# Substitutions in an antibody Fv modelled against a bacterial SRPBCC family protein

Target, an SRPBCC family protein: MSEYEFVTVWNIDAPVERVWDVIENADAWPEWWKGVLSVTELEKGGDNGVGSIRRTVWRSALPYKLEFDGEVLRVERLKLIEARAFGELDGHGLWQFEAVSDDRARVQYDWRVKTTKAWMNLLAPVARPFFRWNHDTIMSWGEEGLKERLAR

Starting Fv, numbered sequentially along its heavy (HC) and light (LC) chains, whose labels distinguish its residues from the target's: VH: QVQLVQSGAEVKKPGASVKVSCRASGYTYRHPYDSWVRQAPGQGLEWMGWIRPNSGNTDYSQKLQGRVTMTTDTSTNTVYMELRTLQSDDTAVYYCARERRVKVDENSVVLDYVWGQGTTVTVSS VL: DVVMTQSPLSLPVTLGQPASISCRSSQSLPIEFLHGGLNWFQQGPGQSPRRLIYKVSERLSGVPDRFSGSGSGTDFTLKISRVEAEDVGVYYCMQNSFHPPTFGGGTKVEIK

Predicted complex (target, then binder):
């Protein structure tokens, strides 16, 4: 399997509490995150969402879709959310939140993933830059959507 | 309570194949990895590979690539590990281990392992 | 692959005394993920392995508090503050920060 590591940083002009509330509410991601087509709850987690499993369908910047389930493993309010993914991608993600000031936040997302589809693994030696570009594009859609949601 | 029950001990000749089963019962985590780990007599643990029972997706150790195949039968909640072209240094106890969610506190769930009892495979002429 | 090196290979210990097991990785292990990093397993005589420690220092449920893990980068340690008879067995470190997961060679703890 081909393995990828991505680190994305978002600098958001909003209090970390508001940024947290929007990102933590994954059921609403299709409302503001352009690449997210749907989110379906498969298993309910605890009061803070730990143990929840959600199926997500993503529109790629390339002409394909990706479907995978995300499971929330760790939540520390206003600090981090850790999840892992299963399906067409297999991996681990870590959201980290930092209050830069009372009205500015920094969000870092670490994504360590392996592709599970045969065509992606066969093409990986040539296609790695395109898969990286696609990931970065989807994350830029998220940053833009988040900024718009928080401006309202 | 999740339990893993493996098939019984096997004696094989060099060049043969062995297929070990690992049946899960009880509560089953939706998307576990099932790992296979072996231990030669007097030796340490060696990771052989993973399978996801729900999708059939596999990943094998580079040392065993081409000789190992892992499969799943979701209707019986059973995974299989087949090792081909057996040699005497394949003599080992073969373990399956499945991820289980363990709530650590209100803020975290850890993926621990439930281990099968082990299957002794002896390769001798 | 990441090579895990344990020392000592054999550790005879008097009951009630401390024990310390070292583990060194061939490259620095990132530990920010809950399920990545450095793990410690215990295997009693004739038994299947079980995990004691995850994320370098976190004990799994049911693991006595006499077991503690520490370390960072490439150097990690498992300590048993007071060895009991039931602690006899082989201890393995394992990294799962990088694929594939790899085990150390093991440390046999025995009562002298």
């Amino acid at each position: 399997m081909s393995e990828y590591e991505f680190v994305t940083v978002w600098n958001i002009d909003a209090p970390v509490e508001r940024v947290w509330d929007v990102i933590e509410n994954a059921d609403a991601w299709p409302e503001w995150w352009k690449g997210v087509l749907s989110v379906t709850e498969l298993e309910k987690g605890g009061d803070n969402g730990v143990g929840s499993i959600r199926r997500t369908v993503w529109r790629s910047a390339l002409p394909y879709k990706l479907e995978f389930d995300g499971e929330v493993l760790r939540v520390e309010r206003l600090k981090l959310i850790e999840a892992r993914a299963f399906g067409e991608l297999d991996g681990h993600g870590l959201w980290q939140f930092e209050a830069v000031s009372d009205d500015r936040a920094r969000v870092q997302y670490d994504w360590r993933v392996k592709t599970t589809k045969a065509w992606m693994n066969l093409l990986a030696p040539v296609a790695r830059p395109f898969f990286r570009w696609n990931h970065d594009t989807i994350m830029s859609w998220g940053e833009e959507g988040l900024k718009e949601r928080l401006a309202r | 309570q999740v339990q893993l029950v493996q098939s019984g001990a096997e004696v094989k000749k060099p060049g043969a194949s062995v297929k070990v089963s690992c049946r899960a019962s009880g509560y089953t985590y939706r998307h576990p990895y099932d790992s296979w780990v072996r231990q030669a007599p007097g030796q340490g643990l060696e990771w052989m590979g993973w399978i996801r029972p729900n999708s059939g997706n596999t990943d094998y150790s580079q040392k065993l690539q081409g000789r190992v195949t892992m499969t799943t039968d979701t209707s019986t909640n059973t995974v299989y590990m087949e090792l081909r072209t057996l040699q005497s240094d394949d003599t080992a106890v073969y373990y399956c281990a499945r991820e289980r969610r363990v709530k650590v506190d209100e803020n975290s769930v850890v993926l621990d392992y439930v281990w099968g009892q082990g299957t002794t495979v002896t390769v001798s002429s | 692959d990441v090579v895990m090196t344990q020392s000592p290979l054999s550790l005879p210990v008097t009951l009630g005394q401390p024990a310390s097991i070292s583990c060194r990785s061939s490259q620095s292990l990132p530990i920010e993920f809950l399920h990545g990093g450095l793990n410690w397993f215990q295997q009693g005589p004739g038994q299947s392995p079980r995990r004691l420690i995850y994320k370098v220092s976190e004990r799994l449920s049911g693991v006595p508090d006499r077991f503690s893990g520490s370390g960072s980068g490439t150097d990690f340690t498992l300590k048993i503050s007071r060895v009991e008879a039931e602690d006899v067995g082989v201890y393995y470190c394992m990294q799962n920060s990088f694929h594939p997961p790899t085990f150390g060679g093991g440390t046999k703890v025995e009562i002298k």

All structures and changes in binding reported here are predicted, not measured.

## HC Arg101 to Pro, Glu106 to Pro and Val109 to Tyr; LC Phe33 to Tyr

Predicted affinity for this variant falls sharply, and the starting design remains the incumbent. Proline at HC 101, in CDR-H3, gives up salt bridges to Glu43 and Glu71 and a hydrogen bond to the Gly51 backbone. HC Pro106 only grazes Asn48. LC Tyr33 keeps Leu94 and reaches Arg112, but leaves Glu82, His92, Gly93 and Asp110. These losses apparently outweigh the broader packing of HC Tyr109 and its new hydrogen bond to Glu71.

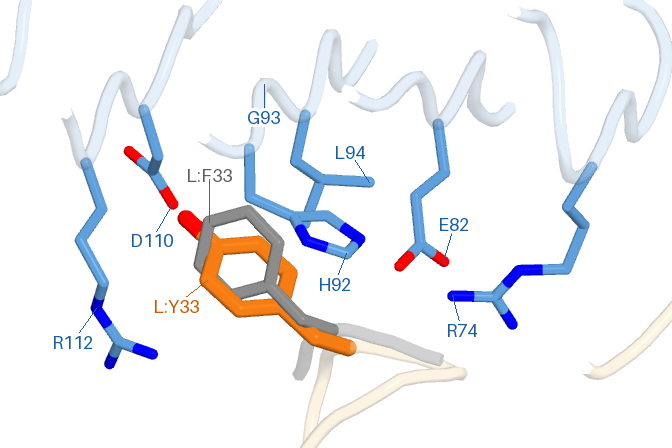
LC Phe33 to Tyr near Glu82, His92, Leu94 and Arg112, with the old side chain gray, the new one orange and target residues blue. In every panel, a dashed line is a polar contact in that particular model; the discussion ignores those that don't recur across predictions.

## HC Leu111 to Phe; LC Leu34 to Val

This variant behaves as an improved binder in the model and becomes the incumbent. HC Phe111 lies against Leu73 and Arg84 as leucine did, possibly covering them better with its flat ring. LC Val34, in CDR-L1, keeps the backbone hydrogen bond to Glu82 and rests against that residue instead of Arg74. In CDR-H2, HC Trp50 gains contact with Asp90 and HC Asn57 bonds to the Gly87 backbone. Neither substitution can be credited alone.

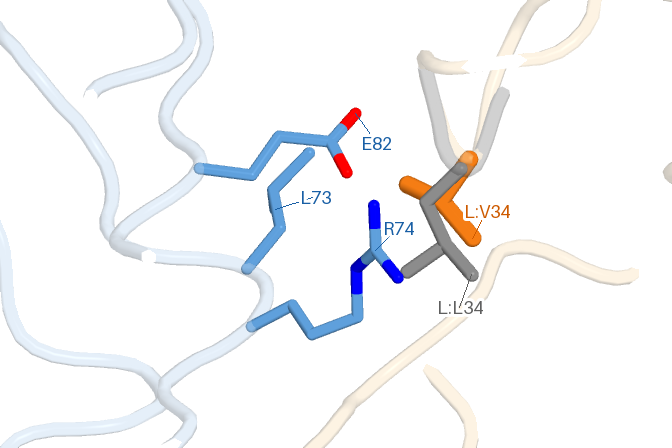
LC Leu34 to Val, with Leu73, Arg74 and Glu82.

## HC Glu106 to Pro; LC Ser97 to Leu and Phe98 to Tyr

The binder bearing these substitutions is predicted to perform like the incumbent, which is retained. HC 106 bonds to Asn48 through its backbone, and here proline preserves that bond, suggesting that the glutamate side chain is dispensable. In CDR-L3, LC Leu97 loses serine's backbone hydrogen bond to Arg112, and both it and LC Tyr98 merely brush that residue.

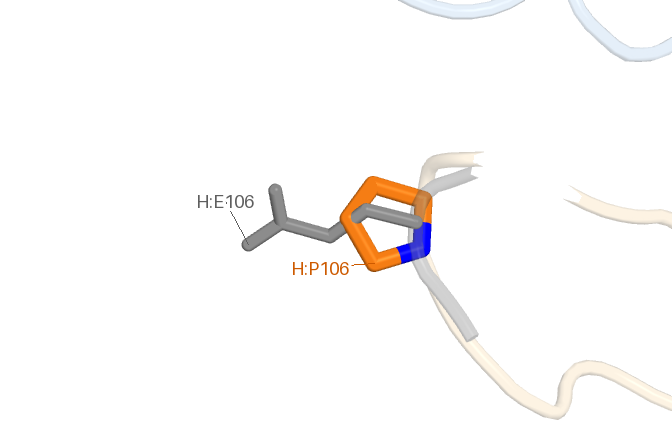
HC Glu106 to Pro, with no target residue near enough to be drawn.

## HC His31 to Tyr and Val109 to Leu; LC His35 to Asn and Ser97 to Leu

Relative to the incumbent, predicted binding improves, and all four substitutions are carried forward. HC Tyr31, in CDR-H1, keeps Ile53 and Phe86 and extends to Glu43, though the backbone bond to Arg84 lapses. HC Leu109 preserves the packing against Val50 and Leu73 and the backbone pairing with Leu73. LC Asn35 adds backbone hydrogen bonds to Glu82 and His92, while LC Leu97 trades its bond to Arg112 for packing. Fuller coverage by larger side chains may contribute, as may the new bonds.

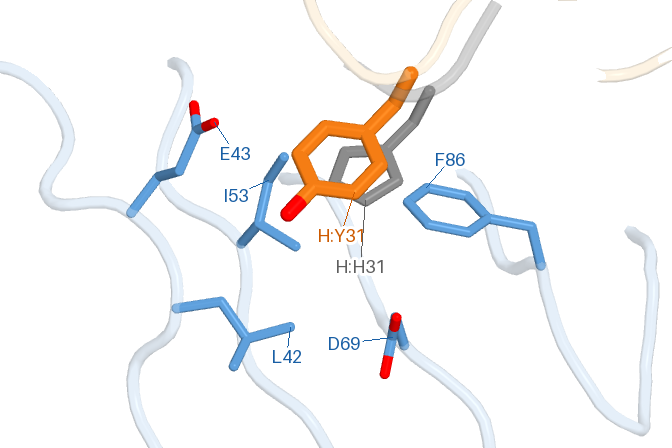
HC His31 to Tyr, with Glu43, Ile53, Asp69 and Phe86.

## HC Arg30 to Thr and Ser108 to Arg

This pair probably makes no real difference to computed affinity, so the incumbent stays. HC Thr30 forfeits a salt bridge to Glu43, which therefore seems to matter little. HC Arg108 lies against Arg74 just as serine did, without an evident penalty for the like charge.

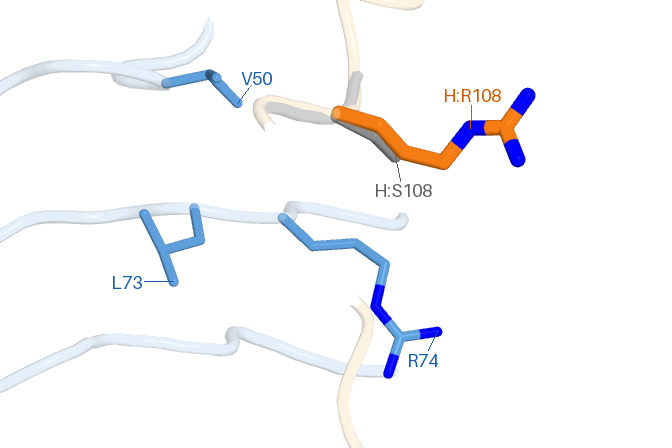
HC Ser108 to Arg, with Val50, Leu73 and Arg74.

## HC Glu106 to Leu and Asn107 to Trp; LC Pro30 to Leu and Lys55 to Ser

These substitutions are expected to weaken binding greatly and are discarded. The variant cannot be placed reliably on the target, so its contacts are unknown. In the incumbent, HC Asn107 bonds to Asn48 and pairs with the Val75 backbone, an arrangement that bulky tryptophan may disturb. LC Pro30 makes no stable contact but may shape CDR-L1. Any benefit of removing LC Lys55 from beside the like-charged Arg74 is hidden.

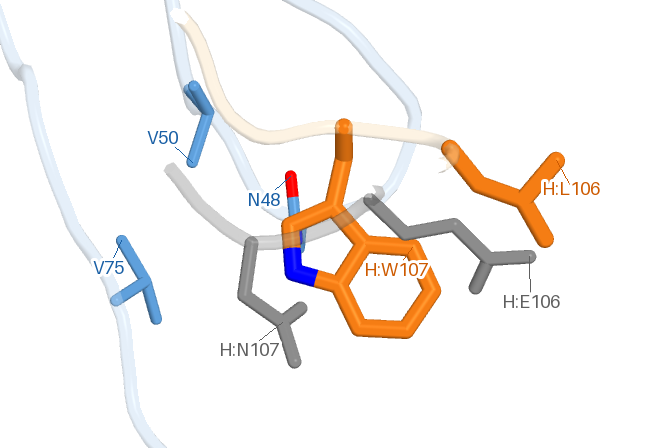
HC Asn107 to Trp and Glu106 to Leu, overlaid on the incumbent's pose beside Asn48, Val50 and Val75.

## HC Arg30 to Asn and Tyr33 to Gly; LC Asn96 to Tyr

Predicted affinity goes down, leaving the incumbent in place. HC Asn30 loses the Glu43 salt bridge, and HC Gly33 loses tyrosine's packing against Arg84 and Asp90 and its hydrogen bond to Asp90. LC Tyr96 finds no lasting partner. Nearby, HC Tyr29 loses hydrogen bonds to Glu71 and Arg84, and HC Tyr31 leaves Phe86. This wider disruption suggests that flexible glycine may loosen CDR-H1.

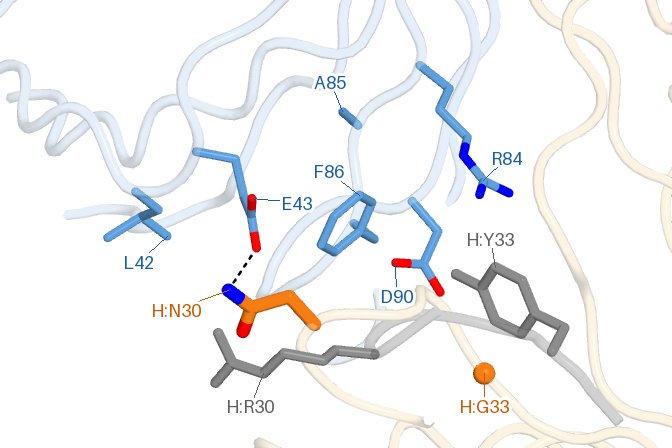
HC Tyr33 to Gly and Arg30 to Asn, with Glu43, Arg84, Phe86 and Asp90.

## HC Arg101 to Val; LC Pro30 to Leu and Phe33 to Glu

This variant is modelled as a severely compromised binder and is dropped. No dependable complex emerges, so any explanation rests on the incumbent's contacts. Valine cannot reproduce the bonds of HC Arg101 to Glu71 and Gly51. Glutamate at LC 33 would put a negative charge where a ring lay against Glu82, His92 and Leu94, inviting repulsion from Glu82. The loss of LC Pro30 may also contribute.

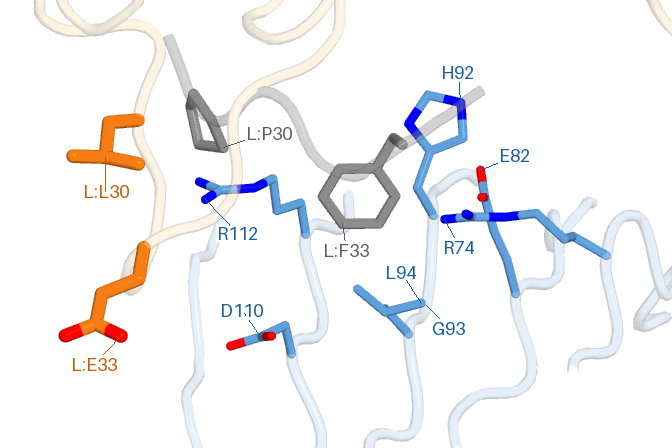
LC Phe33 to Glu and Pro30 to Leu, overlaid on the incumbent's pose near Glu82, His92, Leu94 and Asp110.

## HC Arg101 to His and Glu106 to Asn; LC Asn96 to Tyr

The binder bearing this set is predicted to underperform the incumbent and is not kept. HC His101, shorter than arginine and mostly neutral, makes a hydrogen bond to Glu71 in place of the salt bridge and misses Gly51. HC Asn106 retains the backbone bond to Asn48. The lost charge is a plausible cause, although LC Tyr96, again without a partner, features in both this decline and an earlier one.

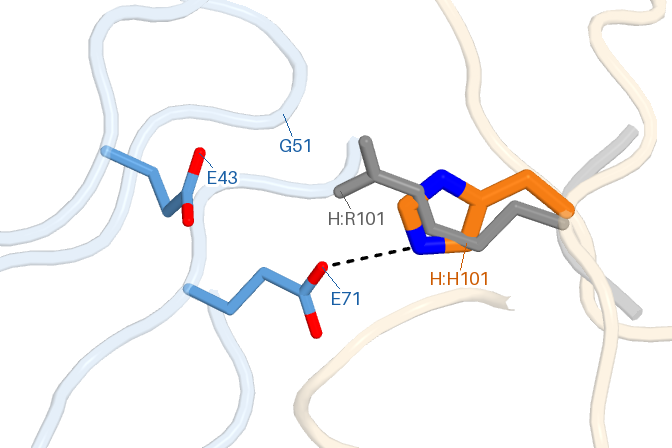
HC Arg101 to His, with Glu43, Gly51 and Glu71.

## HC Tyr31 to Met and Glu99 to Thr; LC Glu32 to Tyr and Phe98 to Leu

Computed binding deteriorates relative to the incumbent, which stands. Neutral HC Thr99 loses the salt bridge to Arg84, perhaps the costliest change. HC Met31 keeps Ile53 and Phe86 but exchanges Glu43 for Asp69, and LC Leu98 largely withdraws from Arg112. LC Tyr32 keeps the backbone bond to Arg74 and adds contact with Leu94, apparently too little to compensate.

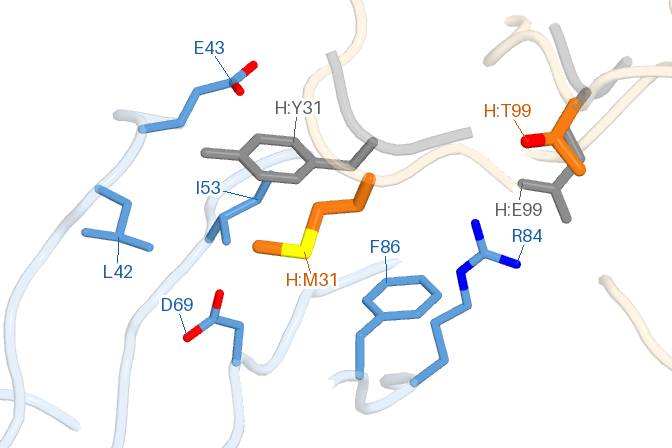
HC Tyr31 to Met and Glu99 to Thr, with Glu43, Ile53, Asp69, Arg84 and Phe86.

## HC Tyr33 to Leu and Phe111 to Val

The likely result is no real change in predicted affinity, and the incumbent is kept. HC Leu33 loses Arg84 and Asp90, while HC Val111 leaves Leu73 and scarcely reaches Arg84. New contacts, including a hydrogen bond from HC Tyr31 to Asp69, may offset these losses. Neither aromatic ring appears essential.

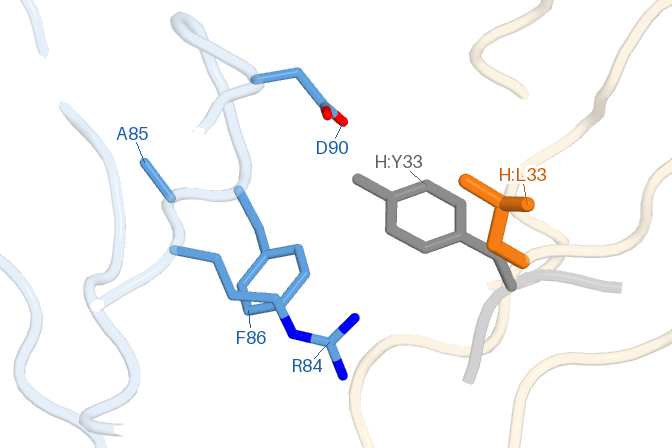
HC Tyr33 to Leu, with Arg84, Phe86 and Asp90.

## HC Leu109 to Phe; LC Asn35 to Phe

This pair is expected to leave binding as it is and is not adopted. HC Phe109 keeps Val50 and the backbone pairing with Leu73, but shifts its packing from Leu73 to Gly51, whose bond to HC Arg101 disappears. LC Phe35 retains the backbone bond to Glu82 and lies against Glu82 and His92, giving up Leu73 and the His92 bond. The rings seem to exchange contacts without net benefit.

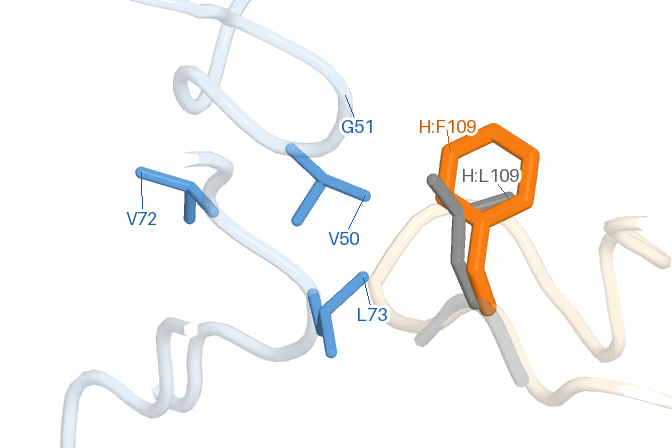
HC Leu109 to Phe, with Val50, Gly51 and Leu73.

## HC Tyr33 to Val and Ser55 to Asn; LC Gly36 to Leu

Predicted affinity goes up, and this variant becomes the incumbent. LC Leu36 supplies a nonpolar side chain against His92, which glycine hardly reached, and LC Phe33 gains Arg112, although LC Asn35 loses its His92 bond. HC Asn55 only skims Gly87. HC Val33 gives up Asp90 and most contact with Arg84, again suggesting that tyrosine is unnecessary there. The added LC packing is a plausible source of the gain, but no variant isolates it.

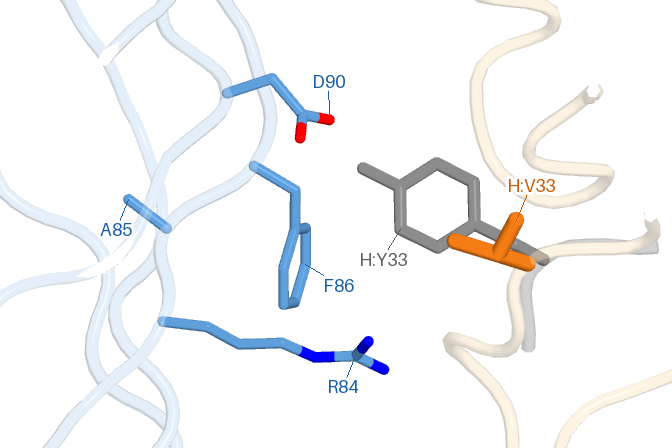
HC Tyr33 to Val, with Arg84, Phe86 and Asp90.

## HC Tyr29 to Arg, Thr58 to Trp and Glu106 to His; LC His99 to Asn

This variant behaves as a weaker binder in the model, so the incumbent remains. HC Arg29 forms a salt bridge to Glu43 but abandons tyrosine's hydrogen bonds to Glu71 and Arg84 and its packing against Glu71, probably a poor trade. LC Asn99 still bonds to Glu3 but loses Lys114. HC Trp58 stays marginal at Met1, and HC His106 keeps the backbone bond to Asn48.

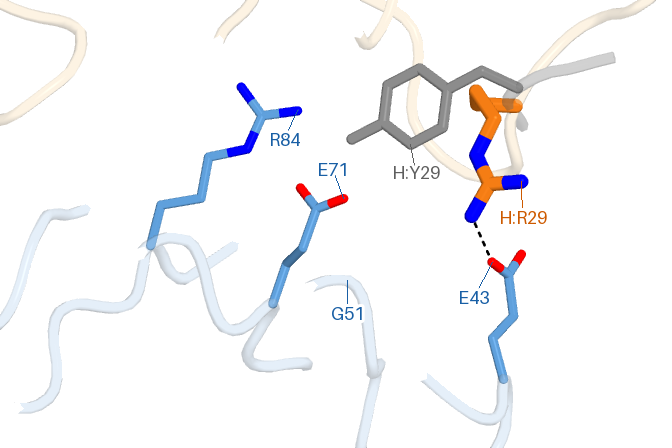
HC Tyr29 to Arg, with Glu43, Glu71 and Arg84.

## HC Tyr29 to Lys, Tyr31 to Phe, Asp59 to Asn and Asn107 to Arg

The binder bearing these substitutions is predicted to fall short of the incumbent and is set aside. HC Lys29 makes no stable contact, and HC Phe31 retains only Phe86, losing Glu43, Ile53 and a backbone bond to Arg84. HC Asn59 leaves Met1. HC Arg107 keeps the backbone pairing with Val75 but loses the Asn48 bond. The decline may reflect these accumulated losses.

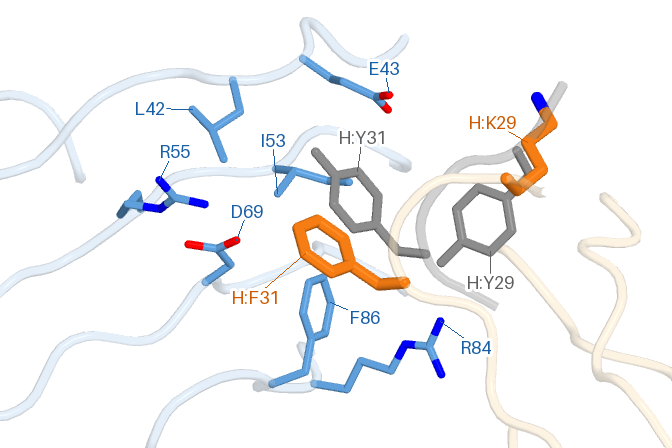
HC Tyr31 to Phe and Tyr29 to Lys, with Glu43, Ile53, Arg84 and Phe86.

## Final design and what the predictions favor

The best design overall carries HC Tyr31, Val33, Asn55, Leu109 and Phe111, with LC Val34, Asn35, Leu36 and Leu97. Its interface is confidently modelled, and it is predicted to bind far better than the starting Fv.

Final sequence: VH: QVQLVQSGAEVKKPGASVKVSCRASGYTYRYPVDSWVRQAPGQGLEWMGWIRPNNGNTDYSQKLQGRVTMTTDTSTNTVYMELRTLQSDDTAVYYCARERRVKVDENSLVFDYVWGQGTTVTVSS VL: DVVMTQSPLSLPVTLGQPASISCRSSQSLPIEFVNLGLNWFQQGPGQSPRRLIYKVSERLSGVPDRFSGSGSGTDFTLKISRVEAEDVGVYYCMQNLFHPPTFGGGTKVEIK

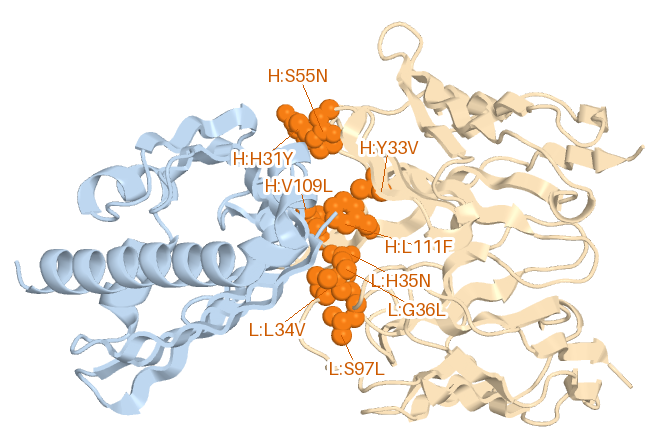
The final complex, with the target pale blue, the binder pale orange and substituted side chains as orange spheres.

Because substitutions come in groups, positional preferences are inferences. The predictions favor a polar network around Glu71 and Arg84: arginine at HC 101, glutamate at HC 99 and tyrosine at HC 29. They also favor asparagine at HC 107 for Asn48, and backbone pairing of HC 107 and 109 with Val75 and Leu73.

Around this network, they favor tyrosine at HC 31 over Ile53 and Phe86, a hydrophobic residue at HC 109 against Val50, and phenylalanine at LC 33 over His92 and Leu94. Leucines at LC 36 and 97 add packing against His92 and Arg112. HC 30, 106, 108 and 111 appear more tolerant.

The predictions argue against replacing HC Arg101 or LC Phe33, putting a positive charge at HC 29, or placing a large residue at HC 107. Glycine at HC 33, leucine at LC 30 and tyrosine at LC 96 also appear only in variants predicted to bind more weakly.